User: The surface for this antibody Fv to cover is a patch of strands, helices and loops on the protein with UniProt accession F1RD40, possibly a single domain of it.

Target: FNISVQSGYEAISQELCVVTCLKDLTSVVDIKTSSRPAMIGSLTDGSTETFWESGDEDKNKTKSITISCVKGINASYVSVHVDNSRDIGNKVTSMIFLCGKAVEDLCRIKQIDLDSRHMGWVTSELPGGDHHVIKIELKGPENTLRVRQVKVLGWKEGESIKIAGQISASVAQQKNCEA

Starting design: VH: QVQLVQSGAEVKKPGASVKVSCKASGYTFTSYDIHWVRQATGQGLEWMGWMNPYSGDTYYAQKFQGRVTMTRNTSISTAYMELSSLRSEDTAVYYCAREGFDFEYFDYWGQGTTVTVSS VL: QSVLTQPPSVSAAPGQKVTISCSGSSSNIGDMYVHWYQQLPGTAPKLLIYDNYNRPSGIPDRFSGSKSGTSATLGITGLQTGDEADYYCGTWDSSLSAGVVFGGGTKLTVL

Here is the predicted structure of the unmutated complex.
Amino acid sequence: FNISVQSGYEAISQELCVVTCLKDLTSVVDIKTSSRPAMIGSLTDGSTETFWESGDEDKNKTKSITISCVKGINASYVSVHVDNSRDIGNKVTSMIFLCGKAVEDLCRIKQIDLDSRHMGWVTSELPGGDHHVIKIELKGPENTLRVRQVKVLGWKEGESIKIAGQISASVAQQKNCEA
Amino acid sequence: QVQLVQSGAEVKKPGASVKVSCKASGYTFTSYDIHWVRQATGQGLEWMGWMNPYSGDTYYAQKFQGRVTMTRNTSISTAYMELSSLRSEDTAVYYCAREGFDFEYFDYWGQGTTVTVSS
Amino acid sequence: QSVLTQPPSVSAAPGQKVTISCSGSSSNIGDMYVHWYQQLPGTAPKLLIYDNYNRPSGIPDRFSGSKSGTSATLGITGLQTGDEADYYCGTWDSSLSAGVVFGGGTKLTVL
């Protein structure tokens, strides 16, 4: 049998139970955008019907979302929801994920290319260690682009490991969730 | 240590041009936009535009469109601002400023270059 | 005339608190990050607050920023004579002539 991971928040093997000992930390991290900061609430409101749209104050700079974590917050995954099928004039066709201890100290982790009809979550696992800043660089063919949600999954120092639901026979959390 | 060092004071006649230099050190010059801001004596700050040192792309405030040119020489980490058809109203201190990484704030400023336009 | 409106001057005694307002519109302060600069007499401006409320390294926490609607506020507590300066707010304006706009500046006097 197989347990399907439907969310970009989780990477679960059915034989190795990596379950939701990770928490949604989105409300306790600082999120900034390269433009239109008044629209940041649309990234964190839990709705894929709202969006952040990039603005002209980006000029010709790369459009981006930057996430900063205070001490004690350990981000493990970052997920970005886009909908190129609805956002025809505002598509996102490439994402570059970076992380580091500070904005000036970022290392590129991954690039994910999206087709022009992509709809859904795009997820990057973050490397272990002391990173406090995550940056997502966004590219598309248009002057502006849209992102509909951002989620950060991780753990807070001192929090207990939890196993979600009735998957205890077949599921465990990531390595940080092994007891 | 980030530093922006500008060229020295200039005295010009109306109708002439001036070119102010801004030499950057202590960081990767091509990674940060350079803005130019001026300030007439006893007045506030007036933004003139920005230049991307990597690509050479520019954006000029509408007031200066057609009179300002912003360039760079990446081999010596130097930005330039040239203002033509000078008038007495262009008498000011001219600053270069580095835009912060990925955000539109000016985290380091040059010391300023006084340009005086008088007959 | 400035797109962003600041009081021309403010004053307070050493040790006290002062606030400096910056009023704009939906095309600038309402939608954008607001930054604050300090200009001591005879010097270049210096970044004081960026992205509404963040302090760069070396700026003490007695300087604070906030934003509500189309207005931003710089707060200074524990005033010192060395705080006498001109203070400017700045932001991006997305109107037809898009670009960086500054407030007219506020001269702070510490009596």

How should I read the comparisons?

Advisor: All structures and binding effects here come from prediction, and none is measured. Each mutant is built on and compared with the incumbent, the best design so far. H: and L: mark the binder's heavy and light chains, and target residues have no prefix. Numbering is sequential along each chain.

User: What does H:E104->S do in CDR-H3?

Advisor: It is predicted to bind worse, though with some doubt. Neither it nor the start settles into a reliable placement, so contacts cannot explain the difference.

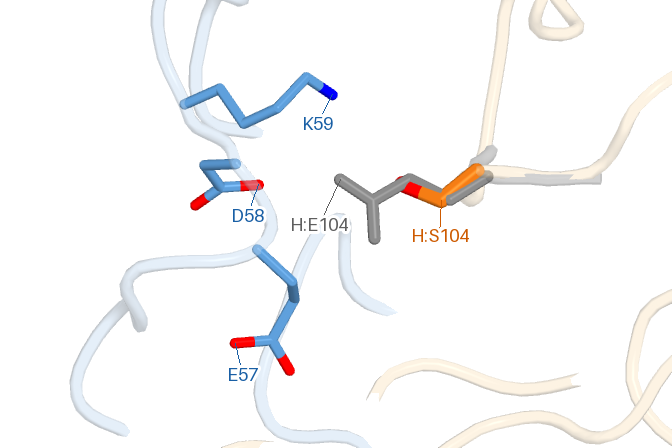
H:E104->S near target E57, D58 and K59, with the old side chain gray, the new one orange and target residues blue. In every panel, a dashed line is a polar contact in that particular model; the text counts only contacts that most of the models share.

User: And H:E104->L?

Advisor: Leucine is predicted to be damaging. The binding geometry remains uncertain, but removing the negative charge is apparently not enough.

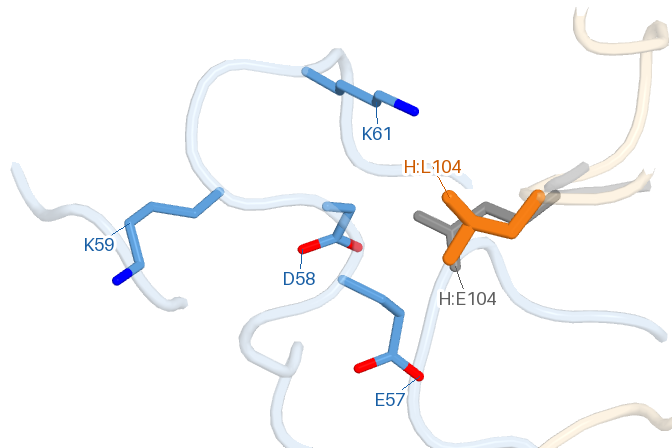
H:E104->L with target E57, D58, K59 and K61.

User: What about H:W50->E in CDR-H2?

Advisor: The prediction is that it probably binds more weakly. An acid replaces a broad aromatic ring, but there is no dependable complex to interpret. The start remains the incumbent.

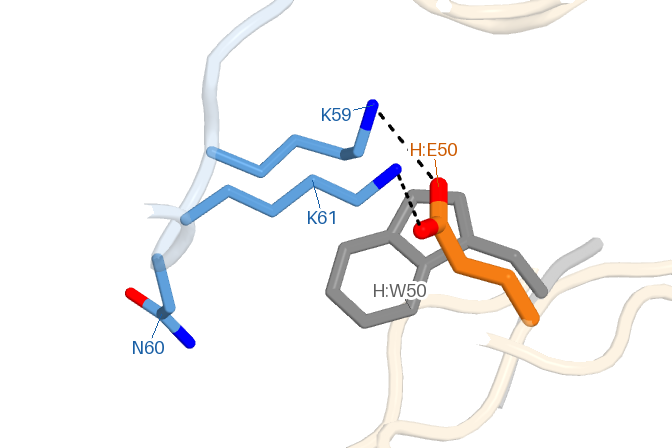
H:W50->E with target K59, N60 and K61.

User: How does H:E104->P fare?

Advisor: This mutant is predicted to bind far better and becomes the incumbent. The Fv now has a defined placement, although the proline makes no consistent target contact. Since serine and leucine also remove the charge without helping, proline's ring may be restricting the backbone to a loop shape that suits the target.

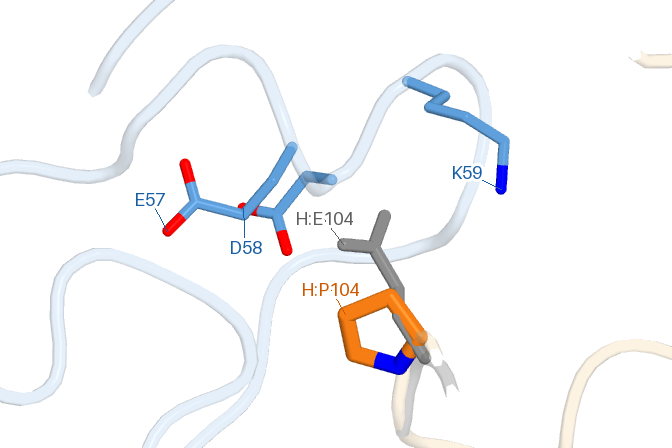
H:E104->P with target E57, D58 and K59.

User: What happens with L:M32->K in CDR-L1?

Advisor: It is predicted to bind much more tightly, and the change is kept. Methionine rests against target E57. Lysine preserves that packing and adds salt bridges to D56 and E57, which plausibly outweigh the nearby positive charge of target R36. Elsewhere, L:D31 gains a salt bridge to R36, and L:S94 a hydrogen bond to D56.

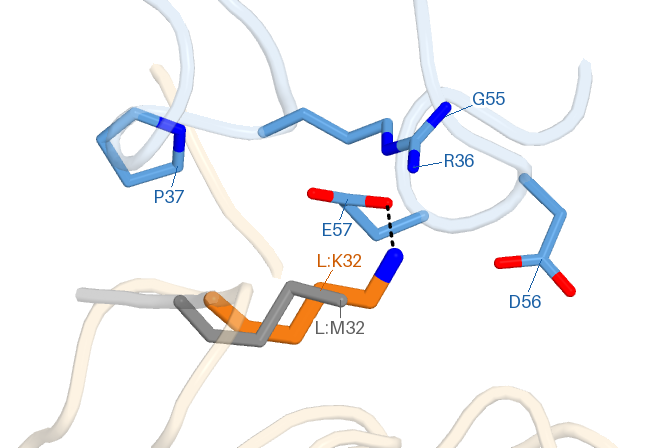
L:M32->K with target R36, D56 and E57.

User: And H:E99->R in CDR-H3?

Advisor: That change is predicted to be severely damaging. Glutamate pairs with target K59 and K61 and lies against the latter, whereas the arginine mutant has no reliable placement. Putting a positive charge beside these lysines likely turns attraction into repulsion.

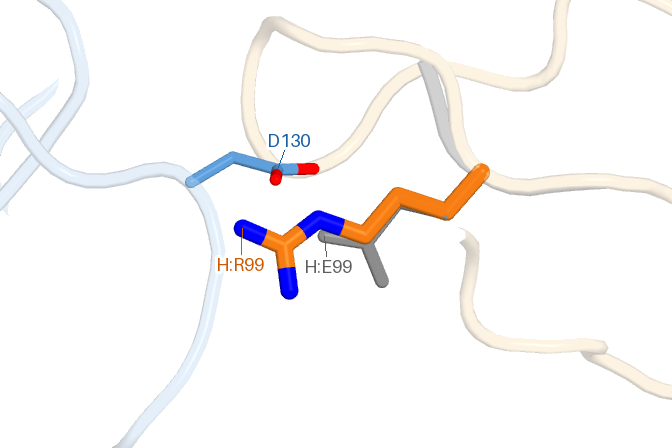
H:E99->R with target D130, the old binder superimposed on the new pose.

User: What does H:F103->A do in the same loop?

Advisor: It is predicted to be tolerated, with no clear gain, so the incumbent stands. Phenylalanine packs against target S34 and E57, while alanine only grazes K61. New contacts may compensate: H:P104 settles against E57, and L:Y53 hydrogen-bonds to D30.

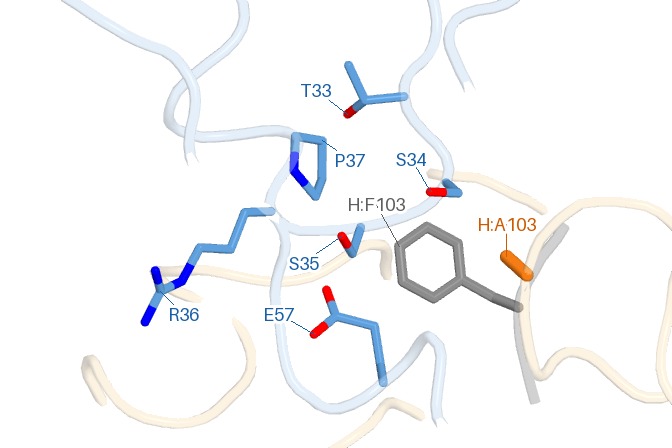
H:F103->A with target T33 through P37 and E57.

User: And H:F103->Y?

Advisor: This mutant is predicted to bind better and takes over as incumbent. Tyrosine retains the ring's packing against S34 and E57 and adds a hydrogen bond to E57. Given that alanine is tolerated, the benefit seems to come from the hydroxyl more than from bulk.

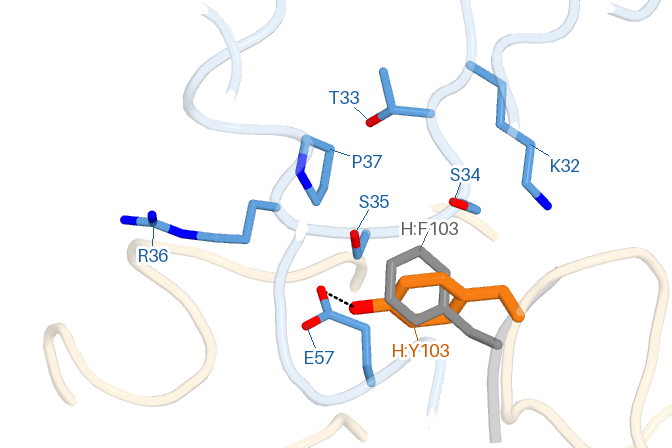
H:F103->Y with target K32 through P37 and E57.

User: What about L:N54->R in CDR-L2?

Advisor: Predicted binding is essentially unchanged, so asparagine stays. It has no lasting target contact, while arginine forms a salt bridge with D30. H:D33 gains packing against K61 and H:F101 against L106, but H:W50 loses touch with N60. The cost of ordering a long side chain may offset the gains.

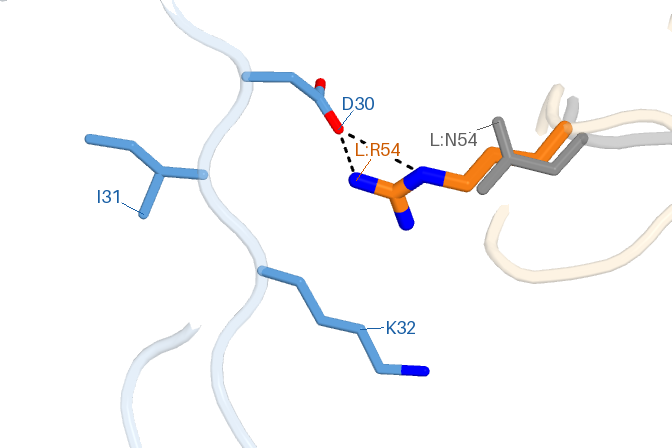
L:N54->R with target D30, I31 and K32.

User: How about L:N54->M?

Advisor: It is predicted to bind more weakly. Like asparagine, methionine finds no steady partner. H:D102 switches its salt bridge from target K135 to target K32, and H:W50 again leaves N60, but these shifts do not clearly explain the loss.

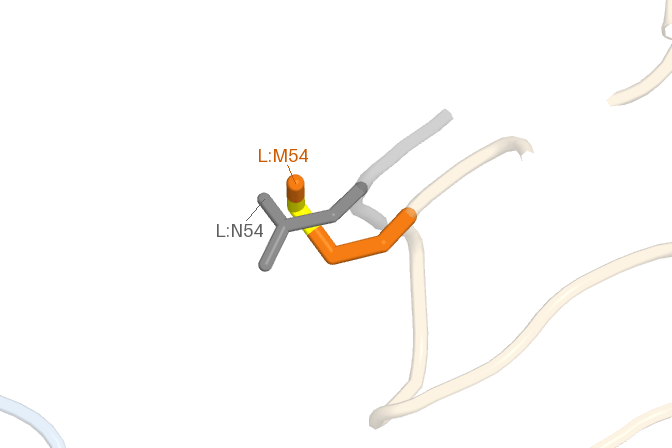
L:N54->M, with no target residue near enough to draw.

User: And L:N54->K?

Advisor: Lysine is predicted to be advantageous and is carried forward. It forms the D30 salt bridge that asparagine lacks, and H:F101 gains packing against target K32 and L106. Meanwhile H:W50 loses N60, and H:E99 its bridge to K61. Arginine also reaches D30 without a net benefit, so charge alone is not the explanation. Lysine's slimmer tip may fit more easily.

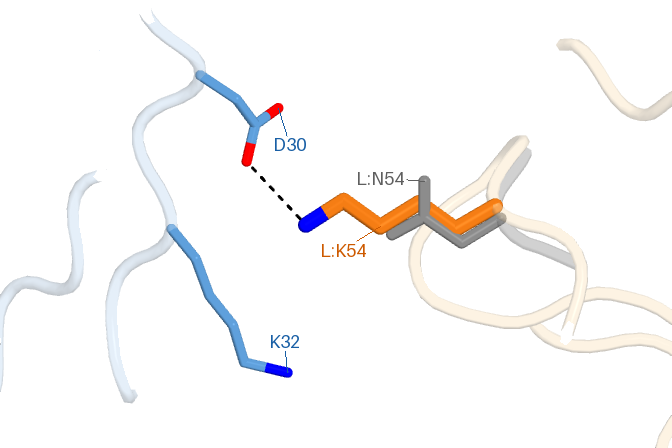
L:N54->K with target D30 and K32.

User: What does H:D33->W do in CDR-H1?

Advisor: The mutant is predicted to bind worse. Aspartate's salt bridges to target K59 and K61 give way to packing against N60 and K61. H:W50 and H:E99 also let go of K59, engaging N60 and K61 respectively. The new packing apparently cannot make up for the lost charge pairing.

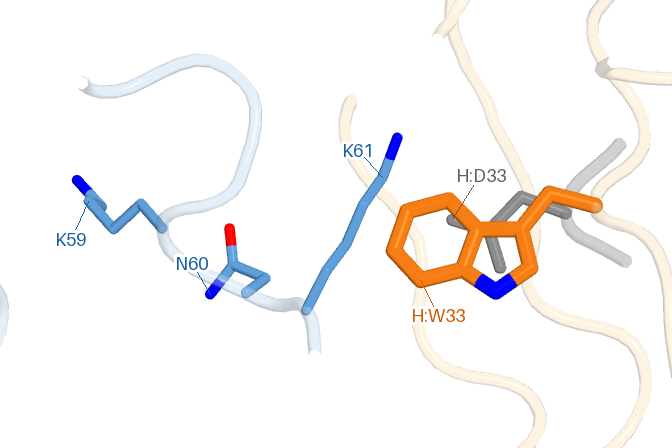
H:D33->W with target K59, N60 and K61.

User: And L:Y33->T in CDR-L1?

Advisor: It is predicted to bind far more weakly. Tyrosine lies against target K32 and P37 and hydrogen-bonds to the backbone of T33. Threonine keeps only P37, presumably because it is too short to span the patch. H:F101 also loses its hold on target K32, and H:D33 its bridge to K61. New CDR-H2 contacts with N60 do not appear to compensate.

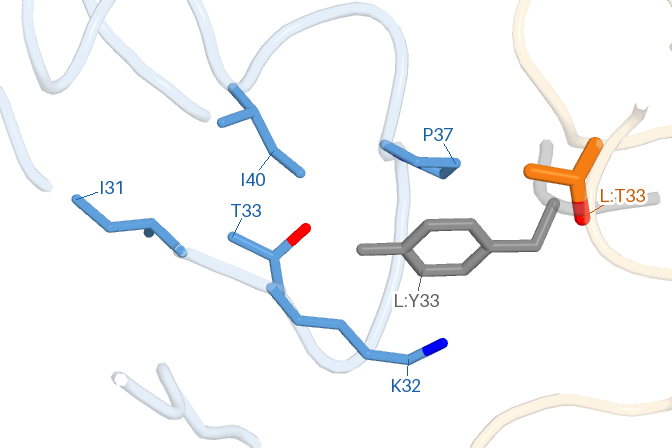
L:Y33->T with target K32, T33 and P37.

User: What about L:K54->W?

Advisor: Tryptophan is predicted to be highly damaging, so lysine stays. The D30 salt bridge disappears, and the ring makes no stable contact. H:F101 loses its backbone hydrogen bond to target K32 and its packing against K32 and T66, although other heavy-chain residues gain bonds to N60 and K61. The harm thus seems to spread beyond the lost charge pair.

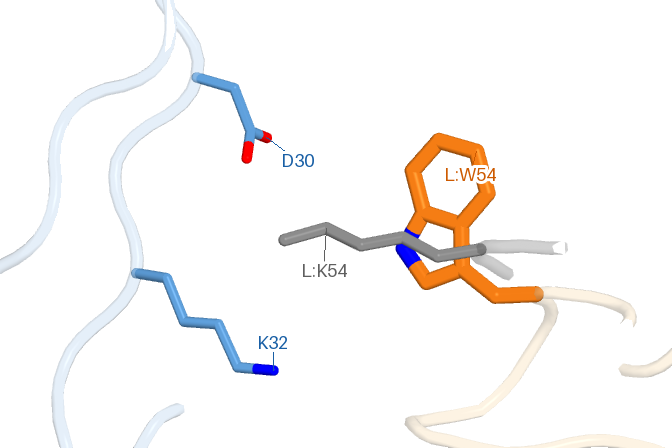
L:K54->W with target D30 and K32.

User: Which design comes out best, and what does this target want?

Advisor: The best carries H:F103->Y/H:E104->P/L:M32->K/L:N54->K and is predicted to bind far better than the start, with a confidently modelled interface.

Final design: VH: QVQLVQSGAEVKKPGASVKVSCKASGYTFTSYDIHWVRQATGQGLEWMGWMNPYSGDTYYAQKFQGRVTMTRNTSISTAYMELSSLRSEDTAVYYCAREGFDYPYFDYWGQGTTVTVSS VL: QSVLTQPPSVSAAPGQKVTISCSGSSSNIGDKYVHWYQQLPGTAPKLLIYDNYKRPSGIPDRFSGSKSGTSATLGITGLQTGDEADYYCGTWDSSLSAGVVFGGGTKLTVL

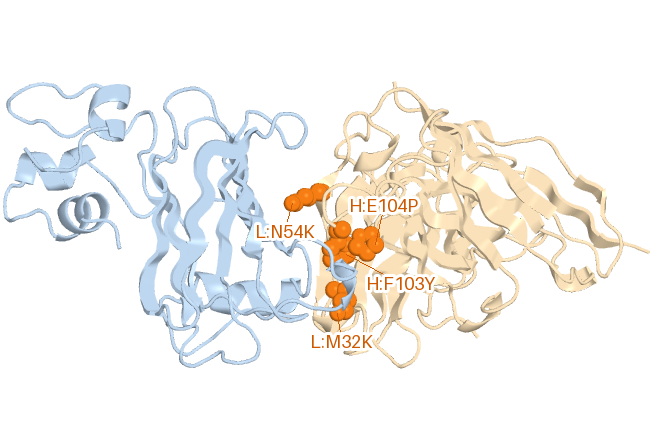
The whole final complex, with the target pale blue, the binder pale orange and side chains that differ from the start as orange spheres.

The predictions favor charges matched patch by patch: acids at H:33 and H:99 facing the K59 and K61 loop, lysine at L:32 for D56 and E57, and lysine at L:54 for D30. They also favor proline at H:104, probably for loop shape, and tyrosines that both pack and hydrogen-bond at L:33 and H:103, the latter position being more forgiving.

Other modelled contacts are untested by any change. H:F101 sits among target K32, T66, V103, L106 and K135, H:D102 bonds to S64 and K135, and L:W92 covers D56, E57 and K59.

The predictions argue against a positive charge at H:99, hydrophobic replacements at H:33 or L:54, a short side chain at L:33, and probably an acid in place of H:W50.